What does a minibinder need to hold an archaeal peptidase A2 domain?

What is being bound, and by what? The target is a Peptidase A2 domain-containing protein from Archaea, and the binder is a minibinder of 82 residues. Every structure here, and every verdict on binding, comes from computational prediction and not from laboratory measurement.

The target's sequence is: MTIKIPIEITEEKRCVVNTLIASPFIPKGLPIQFTIDTGSPTTMISEYEAKNTLSIDISKLKRNPKSIGGFGEGTTGAYTLPNICLCLVKEDGGLFQQTFDQILIIEKSKRLDKKKGGKIRKYMIPNVIGVDFFLLSGLKMFIDFKNKIAYFEK

The starting design's sequence is: MKEELKKVGLVLAVYFDFEGNKELYDEITEELVEVFGEEFVERAFSILYSMAKPFKGNPEKLEKMAKNLVEFWLEKIEKFEK

The two are predicted to dock like this:
């Protein structure tokens, strides 16, 4: 049996996956997009997305005081979002569901960069599907940027 | 009707738009915007349209996707709100 899940390649040349996410800490399943980043060991959601899109009450989550650098300067803390399910749509219209015991919500706000002609810039950490997703799901990834074809398969 | 259940309407509106049923699309979208605000609805639609895009021109797969997403959403509402 072959599972095939489309991956979208954006105009910015990012590979993204469109999902519904559900958790006891997320009142309802909601649409959310992730950027695929095999350089990240873990799947994570930006604090902005968690608060503003998913309506997660961050005050109820365990904060990890051992902050993780690597998303620009100043990424210092994370929250643990336990017990989540991501729902992806397969090529045949069926669903693929992947559960995680936990993912991270990354504390990071916008940053101003005045060196670039005085323009104000916002830096948003994207929601990221990391290596943990691949290890949990057993999915393989195919990407052909030239022909703009990408998908997960199993 | 609960506000949570109205989010199922997000999937239905996108489905009806692909089906060409502008009347139902408009009616559902108007209600969603009134409840959730235009910015939220536009964002959710953007993602759902992207999910539906691979099925453009294949009404059977589009209907299957829409039904499955609605069922998933209803299942999680019931599971996590009880």
């Amino acid at each position: 049996m072959t599972i095939k899940i489309p991956i979208e390649i954006t105009e910015e040349k990012r590979c993204v996956v469109n999902t519904l996410i559900a958790s006891p800490f997320i009142p309802k399943g909601l649409p959310i997009q992730f950027t695929i980043d095999t350089g990240s060991p873990t799947t994570m959601i930006s604090e902005y997305e968690a608060k503003n899109t998913l309506s997660i009450d961050i005050s109820k989550l365990k904060r990890n005081p051992k902050s993780i650098g690597g998303f620009g300067e100043g990424t210092t803390g994370a929250y643990t979002l336990p017990n989540i399910c991501l729902c992806l749509v397969k090529e045949d219209g069926g669903l693929f569901q992947q559960t995680f015991d936990q993912i991270l919500i990354i504390e990071k706000s916008k940053r101003l960069d005045k060196k670039k002609g005085g323009k104000i810039r916002k830096y948003m950490i994207p929601n990221v599907i990391g290596v943990d997703f691949f290890l949990l799901s057993g999915l393989k990834m195919f990407i052909d940027f030239k022909n703009k074809i990408a998908y997960f398969e199993k | 009707m609960k506000e949570e259940l109205k989010k199922v309407g997000l999937v239905l509106a996108v489905y009806f738009d692909f089906e060409g049923n502008k009347e139902l699309y408009d009616e559902i979208t108007e209600e969603l915007v009134e409840v959730f605000g235009e910015e939220f609805v536009e964002r959710a639609f953007s993602i759902l349209y992207s999910m539906a895009k691979p099925f453009k021109g294949n009404p059977e797969k589009l209907e299957k996707m829409a039904k499955n997403l609605v069922e998933f959403w209803l299942e999680k509402i019931e599971k996590f709100e009880k």

How does the starting design sit? It lays helices 3 and 4 across the target's strands, with the start of helix 1 at one edge. Helix 4 brings L69 and F72 to a greasy patch that includes the target's L20, V89 and L95, while its W73 lies against G29 and L30. Helix 3 sets F40, A44, I47 and L48 along the target's N18 and L30 to I32, and F55 against V89, E91 and G93. At the edges, the binder's K64 pairs with the target's D92, and its K7 sits close to K28, a lysine facing a lysine.

The first trial concerns helices 3 and 4. In the parent, I47 touches the target's N18, P31 and I32, M51 touches N18 and T19, and K61 rests on D92. Does I47V+M51T+K61N reduce how well the binder is predicted to hold onto the target?

No, the predicted hold is about the same, and the parent stays as it was. V47 keeps all of I47's contacts and N61 still meets D92, while T51 gives up N18 and T19 for V89. The modest cuts in size seem to be tolerated here, at least together.

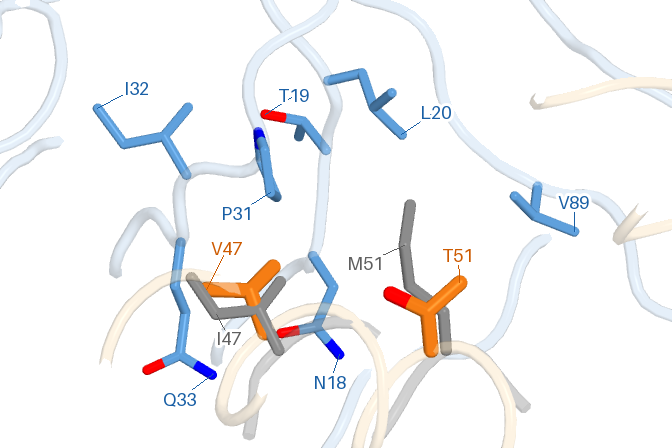
Close-up of I47V and M51T, with the old side chains gray, the new ones orange and the target's residues, including N18, P31, I32 and V89, blue. These views use one predicted model apiece and draw its polar contacts as dashes; only those that persist from model to model count as bonds in the text.

What about the charged residue at position 64 of helix 4? K64 forms a salt bridge with the target's D92 and lies against G93. Is K64R harmful or helpful?

Neither, apparently: the prediction puts it level with the parent, which is kept. R64 still lies against G93 and now hydrogen-bonds to the backbone of D92. Both side chains are long and positive, which probably explains why the exchange costs so little beside an acidic residue.

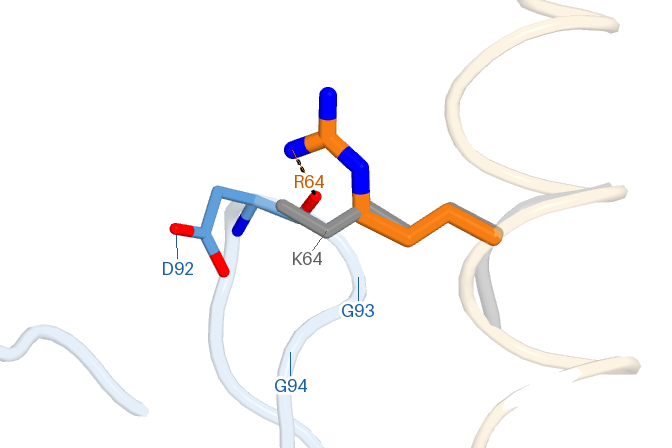
Close-up of K64R beside the target's D92, G93 and G94.

The next trial touches three helices. E4, in helix 1, lies against the target's K28; M51 touches N18 and T19; K61 rests on D92. Does E4A+M51L+K61Y reduce the binder's predicted affinity for the target?

Yes, affinity is predicted to decrease, and the parent is retained. A4 no longer holds any steady contact, L51 touches N18 and V89, and Y61 stays on D92. F55 gains D92, but P54 loses P6, L69 loses V89 and F72 loses L95. Losing E4's negative charge near K28 may contribute, though the trial cannot separate the three substitutions.

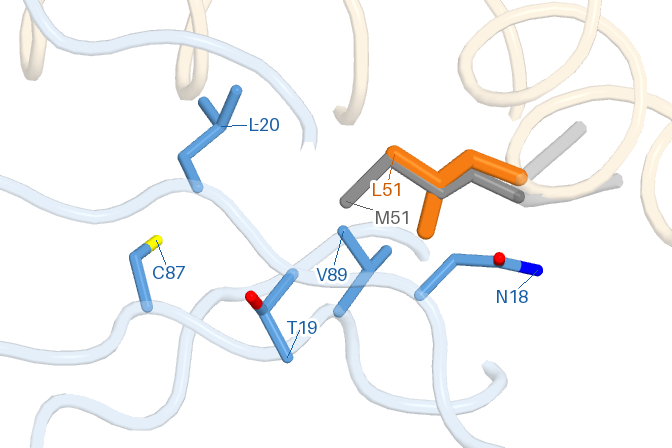
Close-up of M51L, with the target's N18, T19, L20, C87 and V89.

Suppose positions 47, 51 and 64 change together. I47 touches the target's N18, P31 and I32, M51 touches N18 and T19, and K64 pairs with D92 while lying against G93. Would I47V+M51I+K64R weaken the predicted hold?

No, the hold is predicted to become firmer, and this design becomes the new parent. V47 keeps the old contacts, I51 holds N18 and trades T19 for V89, and R64 hydrogen-bonds to the backbone of D92. K64R alone made no real difference, so the gain probably needs one or both of the other changes. The contacts do not settle which, since L51 reached the same two target residues in a weaker design.

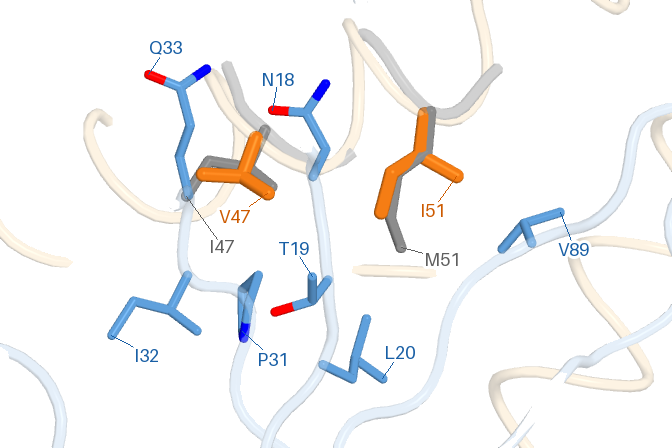
Close-up of I47V and M51I, with the target's N18, T19, P31, I32 and V89 among the residues drawn.

Now a single change in the middle of helix 4. L69 sits against the target's L20 and V89, both greasy. Is L69F harmful or helpful?

Harmful, apparently, and by a large margin in the prediction, so the parent is unchanged. F69 still touches L20 and V89 and even adds L95, while W73 loses L30. The listed contacts do not explain so large a drop; the extra bulk of the ring may be hard to fit here.

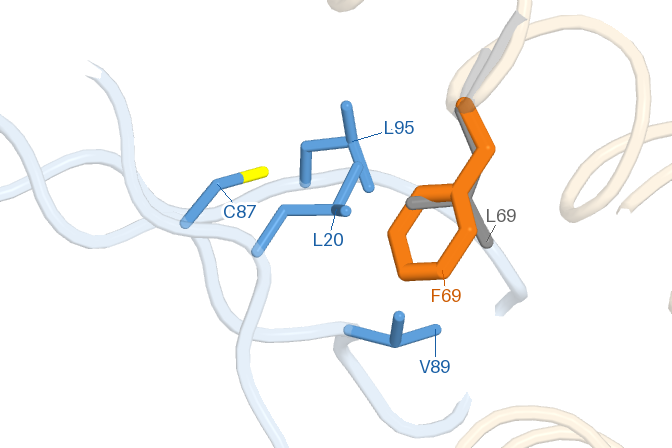
Close-up of L69F against the target's L20, C87, V89 and L95.

How much rests on the corner where helices 3 and 4 meet the target's D92 and G93? F55 touches V89, E91 and G93; R64 hydrogen-bonds to the backbone of D92 and lies against G93; E81, in the loop after helix 4, has no steady contact. Does F55N+R64E+E81N reduce the predicted affinity?

Yes, affinity is predicted to fall sharply, and the parent carries on. The model no longer offers a trustworthy placement of the binder, so no new contacts can be read. A plausible reason is that E64 brings a negative charge towards the acidic D92, but the loss of F55's ring came at the same time and may matter as much.

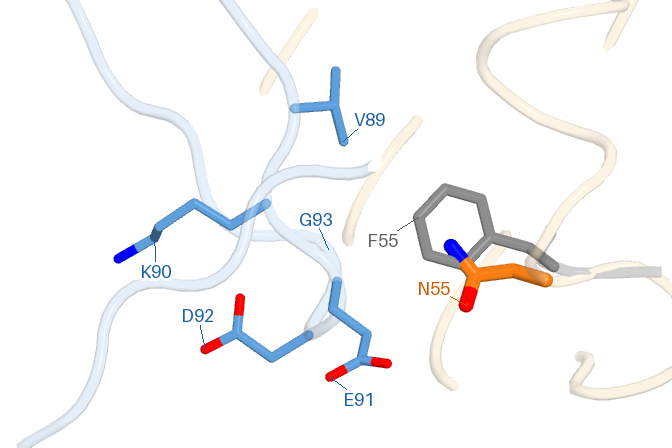
Close-up of F55N, with the target's V89, K90, E91, D92 and G93.

F72, one turn further along helix 4 from L69, touches the target's L20, A22, C85, C87, L95 and Q97. Does F72L loosen the predicted hold?

Yes, the hold is predicted to be far weaker, and the parent remains. L72 reaches only C87 and L95. Leucine is greasy too, so the likely trouble is size: it is too small to cover the surface that the phenylalanine ring covered.

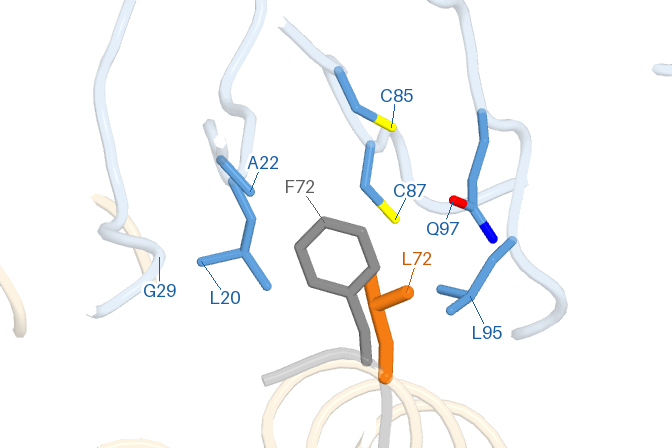
Close-up of F72L, with the target's L20, A22, C85, C87, L95 and Q97 among the residues drawn.

The following trial mixes a distant position with two at the interface. D17, in helix 1, has no steady contact with the target; S50, in helix 3, hydrogen-bonds to the target's E8; R64 holds the backbone of D92 and lies against G93. Is D17F+S50G+R64K harmful or helpful?

Neither, apparently; the predicted standing is about the same and the parent is kept. F17 still touches nothing steadily, G50 only grazes E8 and N18, and K64 restores the salt bridge with D92. W73 gains a hydrogen bond to the backbone of K28, while K7 loses its contact with that residue. As before, either positive side chain seems to serve at position 64.

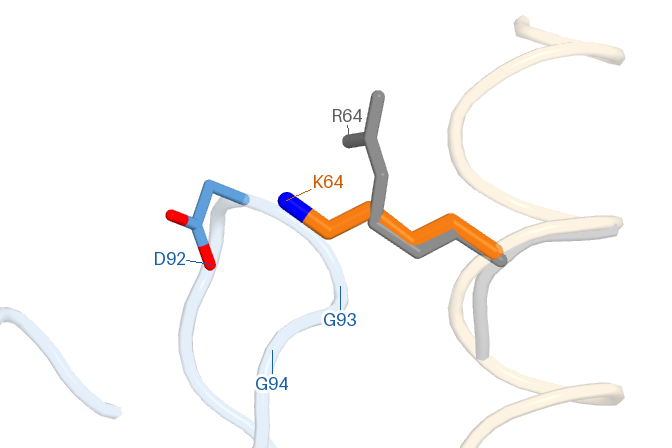
Close-up of R64K beside the target's D92, G93 and G94.

At position 54 of helix 3, P54 only brushes the target's P6. Does P54N reduce the binder's predicted affinity?

No, affinity is predicted to increase, and P54N is carried forward in a new parent. N54 now rests properly on P6. Next to it, K53 forms a salt bridge with the target's E8, while S50 gives up its hydrogen bond to that same residue. The new pairing of opposite charges may account for part of the gain.

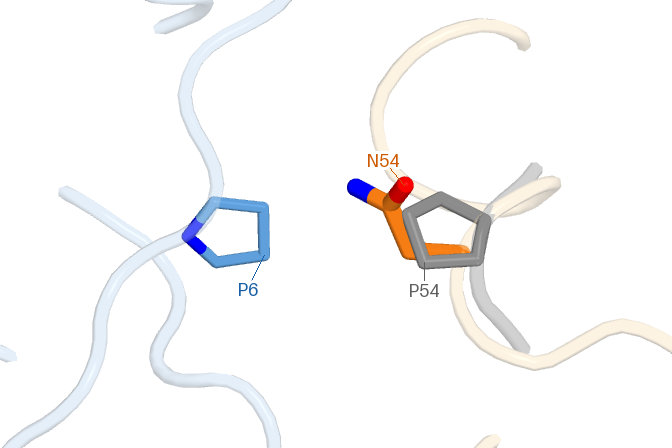
Close-up of P54N beside the target's P6.

Three positions around the middle of the interface come next. A44 touches the target's P31; N68 hydrogen-bonds to the backbone of G93 and touches L95; W73 touches L20, K28, G29, L30 and P31 and hydrogen-bonds to the backbone of G29. What does A44F+N68I+W73D do to the predicted hold?

It reduces it greatly, and the parent stands. The binder's placement can no longer be modelled with confidence, so the new contacts are unknown. I68 cannot make the side-chain hydrogen bond that N68 made, which may be one cause, but nothing here isolates it from the other two substitutions.

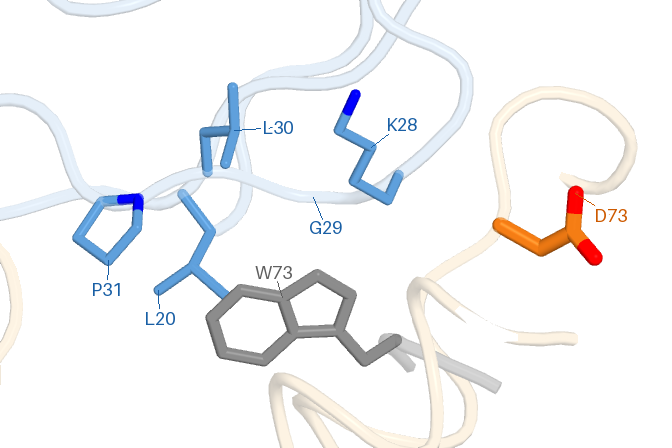
Close-up of W73D laid onto the earlier design's pose, with the target's L20, K28, G29, L30 and P31.

What of the residues around the target's K28? K7 touches K28 and L30 despite sharing K28's charge; W73 has the broad contacts just described; K76, in helix 4, touches A22. Is K7T+W73S+K76M harmful or helpful?

Helpful, apparently, and the predicted improvement is large; this is the new parent. T7 hydrogen-bonds to the backbone of G29, S73 to the backbone of K28, and M76 touches A22 and C85. E3 now forms a salt bridge with K28, although K6 comes near that lysine as well, E4 leaves it, and R43 loses its hydrogen bond to T53. Removing K7's positive charge beside K28 probably helps, but the trial does not divide the credit.

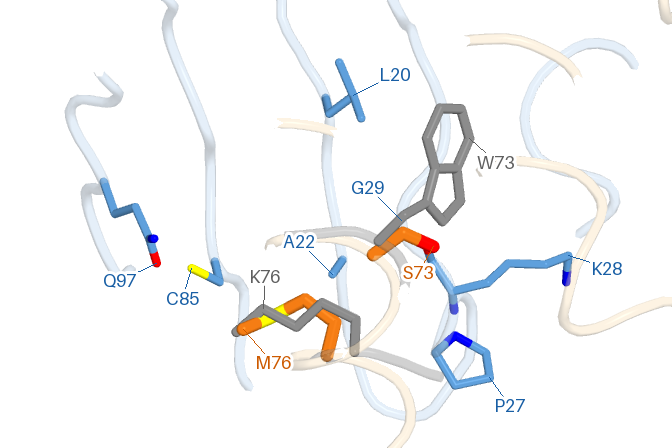
Close-up of W73S and K76M, with the target's L20, A22, K28, G29 and C85 among the residues drawn.

Helix 4 is tested again. L69 touches the target's L20, V89 and L95; E75 only grazes Q97; F80 touches A22, S23, P24 and P27. Does L69R+E75K+F80Y reduce the predicted affinity?

Yes, affinity is predicted to drop steeply, so the parent is not replaced. R69 loses L95, K75 touches nothing steadily, and Y80 loses P27. R43 exchanges Y48 for a hydrogen bond to T53, and S50 gains hydrogen bonds to E8 and N18, without rescuing the design. A charged side chain in L69's greasy surroundings is the likeliest problem, though the substitutions came together.

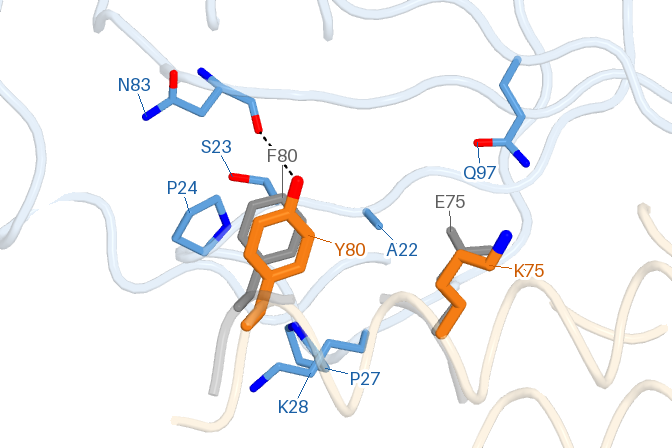
Close-up of F80Y and E75K, with the target's A22, S23, P24, P27 and Q97 among the residues drawn.

Can the polar rim change? K6 lies against the target's K28, with like charges close; R43 hydrogen-bonds to Y48 and touches Y48 and N52; N58, in the loop before helix 4, has no steady contact. Does K6Q+R43A+N58D weaken the predicted hold?

No, the hold is predicted to be much the same, and the parent remains in place. Q6 hydrogen-bonds to K28, A43 touches nothing steadily, and D58 is still clear of the target. E3 no longer lies against K28. R43's contacts therefore look dispensable, at least alongside these other changes.

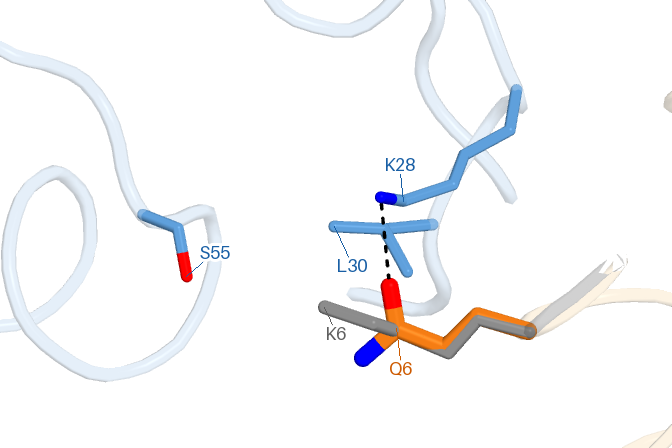
Close-up of K6Q, with the target's K28, L30 and S55.

S50 barely meets the target's E8 and N18, E75 only grazes Q97, and I77, in helix 4, touches K28 while its backbone hydrogen-bonds with that of P27. Is S50Y+E75D+I77Y harmful or helpful?

Neither, apparently: it is predicted to rank about level, and the parent is kept. Y50 rests more fully on E8 and N18, D75 loses touch with the target, and Y77 retains both of I77's interactions. Against that, E3 loses its salt bridge with K28, and K6 moves away from it. The gains and losses may roughly cancel.

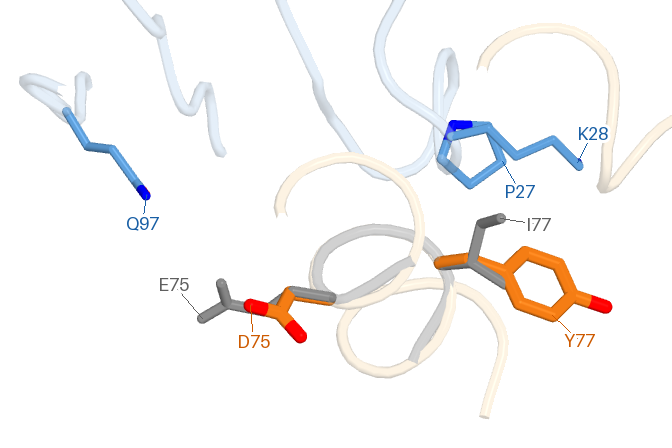
Close-up of I77Y and E75D, with the target's P27, K28 and Q97.

I51 touches the target's N18 and V89, S73 hydrogen-bonds to the backbone of K28, and F80 touches A22, S23, P24 and P27. Does I51T+S73H+F80Y reduce the predicted affinity?

Yes, affinity is predicted to decrease, and the parent holds its place. T51 keeps only V89, H73 turns to G29 and hydrogen-bonds to its backbone, and Y80 loses A22. T7 gains K28, R43 gains T53 and F72 gains G29, but E3 and K6 both move off K28. Threonine's smaller greasy surface at position 51 may be part of the cause; the trial cannot confirm it.

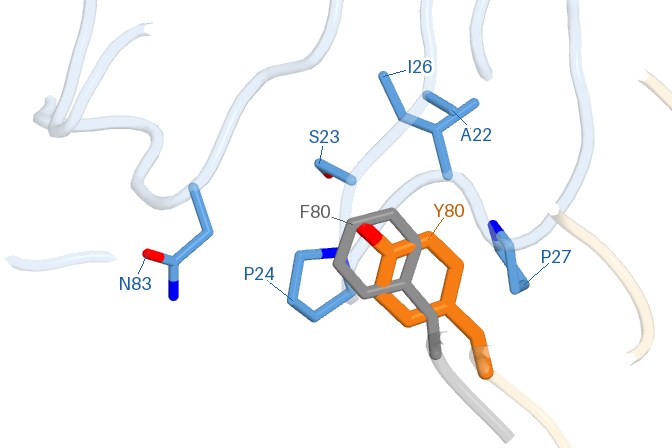
Close-up of F80Y, with the target's A22, S23, P24, I26, P27 and N83.

And if R43, I77 and F80 change together? R43 bonds to the target's Y48 and also touches N52, I77 touches K28 and bonds with P27 through its backbone, and F80 touches A22, S23, P24 and P27. Does R43Q+I77E+F80Y alter the predicted hold?

Not noticeably; it is predicted to hold about as well, and the parent is unchanged. Q43 hydrogen-bonds to T53, E77 adds a salt bridge with K28, and Y80 keeps its contacts while gaining N83 and a hydrogen bond to its backbone. E4 and E81 also approach K28, but E3 loses its salt bridge there and K6 moves away. New attractions may simply be replacing old ones.

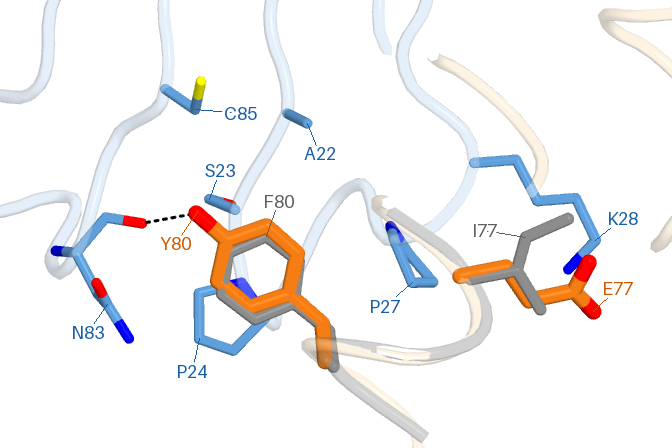
Close-up of F80Y and I77E, with the target's A22, P24, P27, K28 and N83 among the residues drawn.

Which design is best overall? It is the parent formed by K7T+W73S+K76M, which also carries I47V, M51I, K64R and P54N. It is predicted to bind far better than the starting design.

The best design's sequence is: MKEELKTVGLVLAVYFDFEGNKELYDEITEELVEVFGEEFVERAFSVLYSIAKNFKGNPEKLERMAKNLVEFSLEMIEKFEK

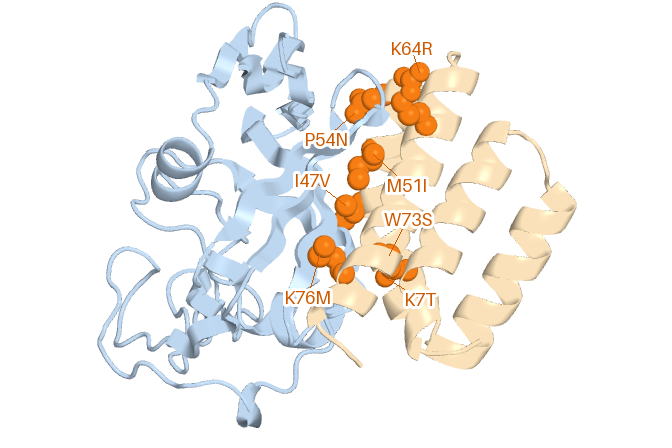
The whole final complex, with the target pale blue, the binder pale orange and the side chains that differ from the start shown as orange spheres.

What, then, does this target want from a binder? The predictions favor a greasy core on helix 4: leucine at 69 and phenylalanine at 72, facing the target's L20, V89, L95 and the nearby cysteines. Phenylalanine at 69 and leucine at 72 each fail alone, so greasiness is not enough; size matters too. On helix 3, valine is well tolerated at 47, and isoleucine at 51 looks favorable, though it was never tested alone. F55 is worth keeping, with the caution that its replacement came with other changes.

Near the target's D92, position 64 wants a long positive side chain, lysine or arginine; glutamate there is best avoided, though it too was tried only in company. Asparagine at 54 is favored on its own evidence. Around K28, the predictions favor threonine at 7, serine at 73 and methionine at 76 as a set, with less positive charge crowding that lysine. Positions 6, 43, 50, 75 and 77 accept varied side chains in some combinations, so they offer freedom more than strength. Tyrosine at 80 shows no clear benefit over phenylalanine.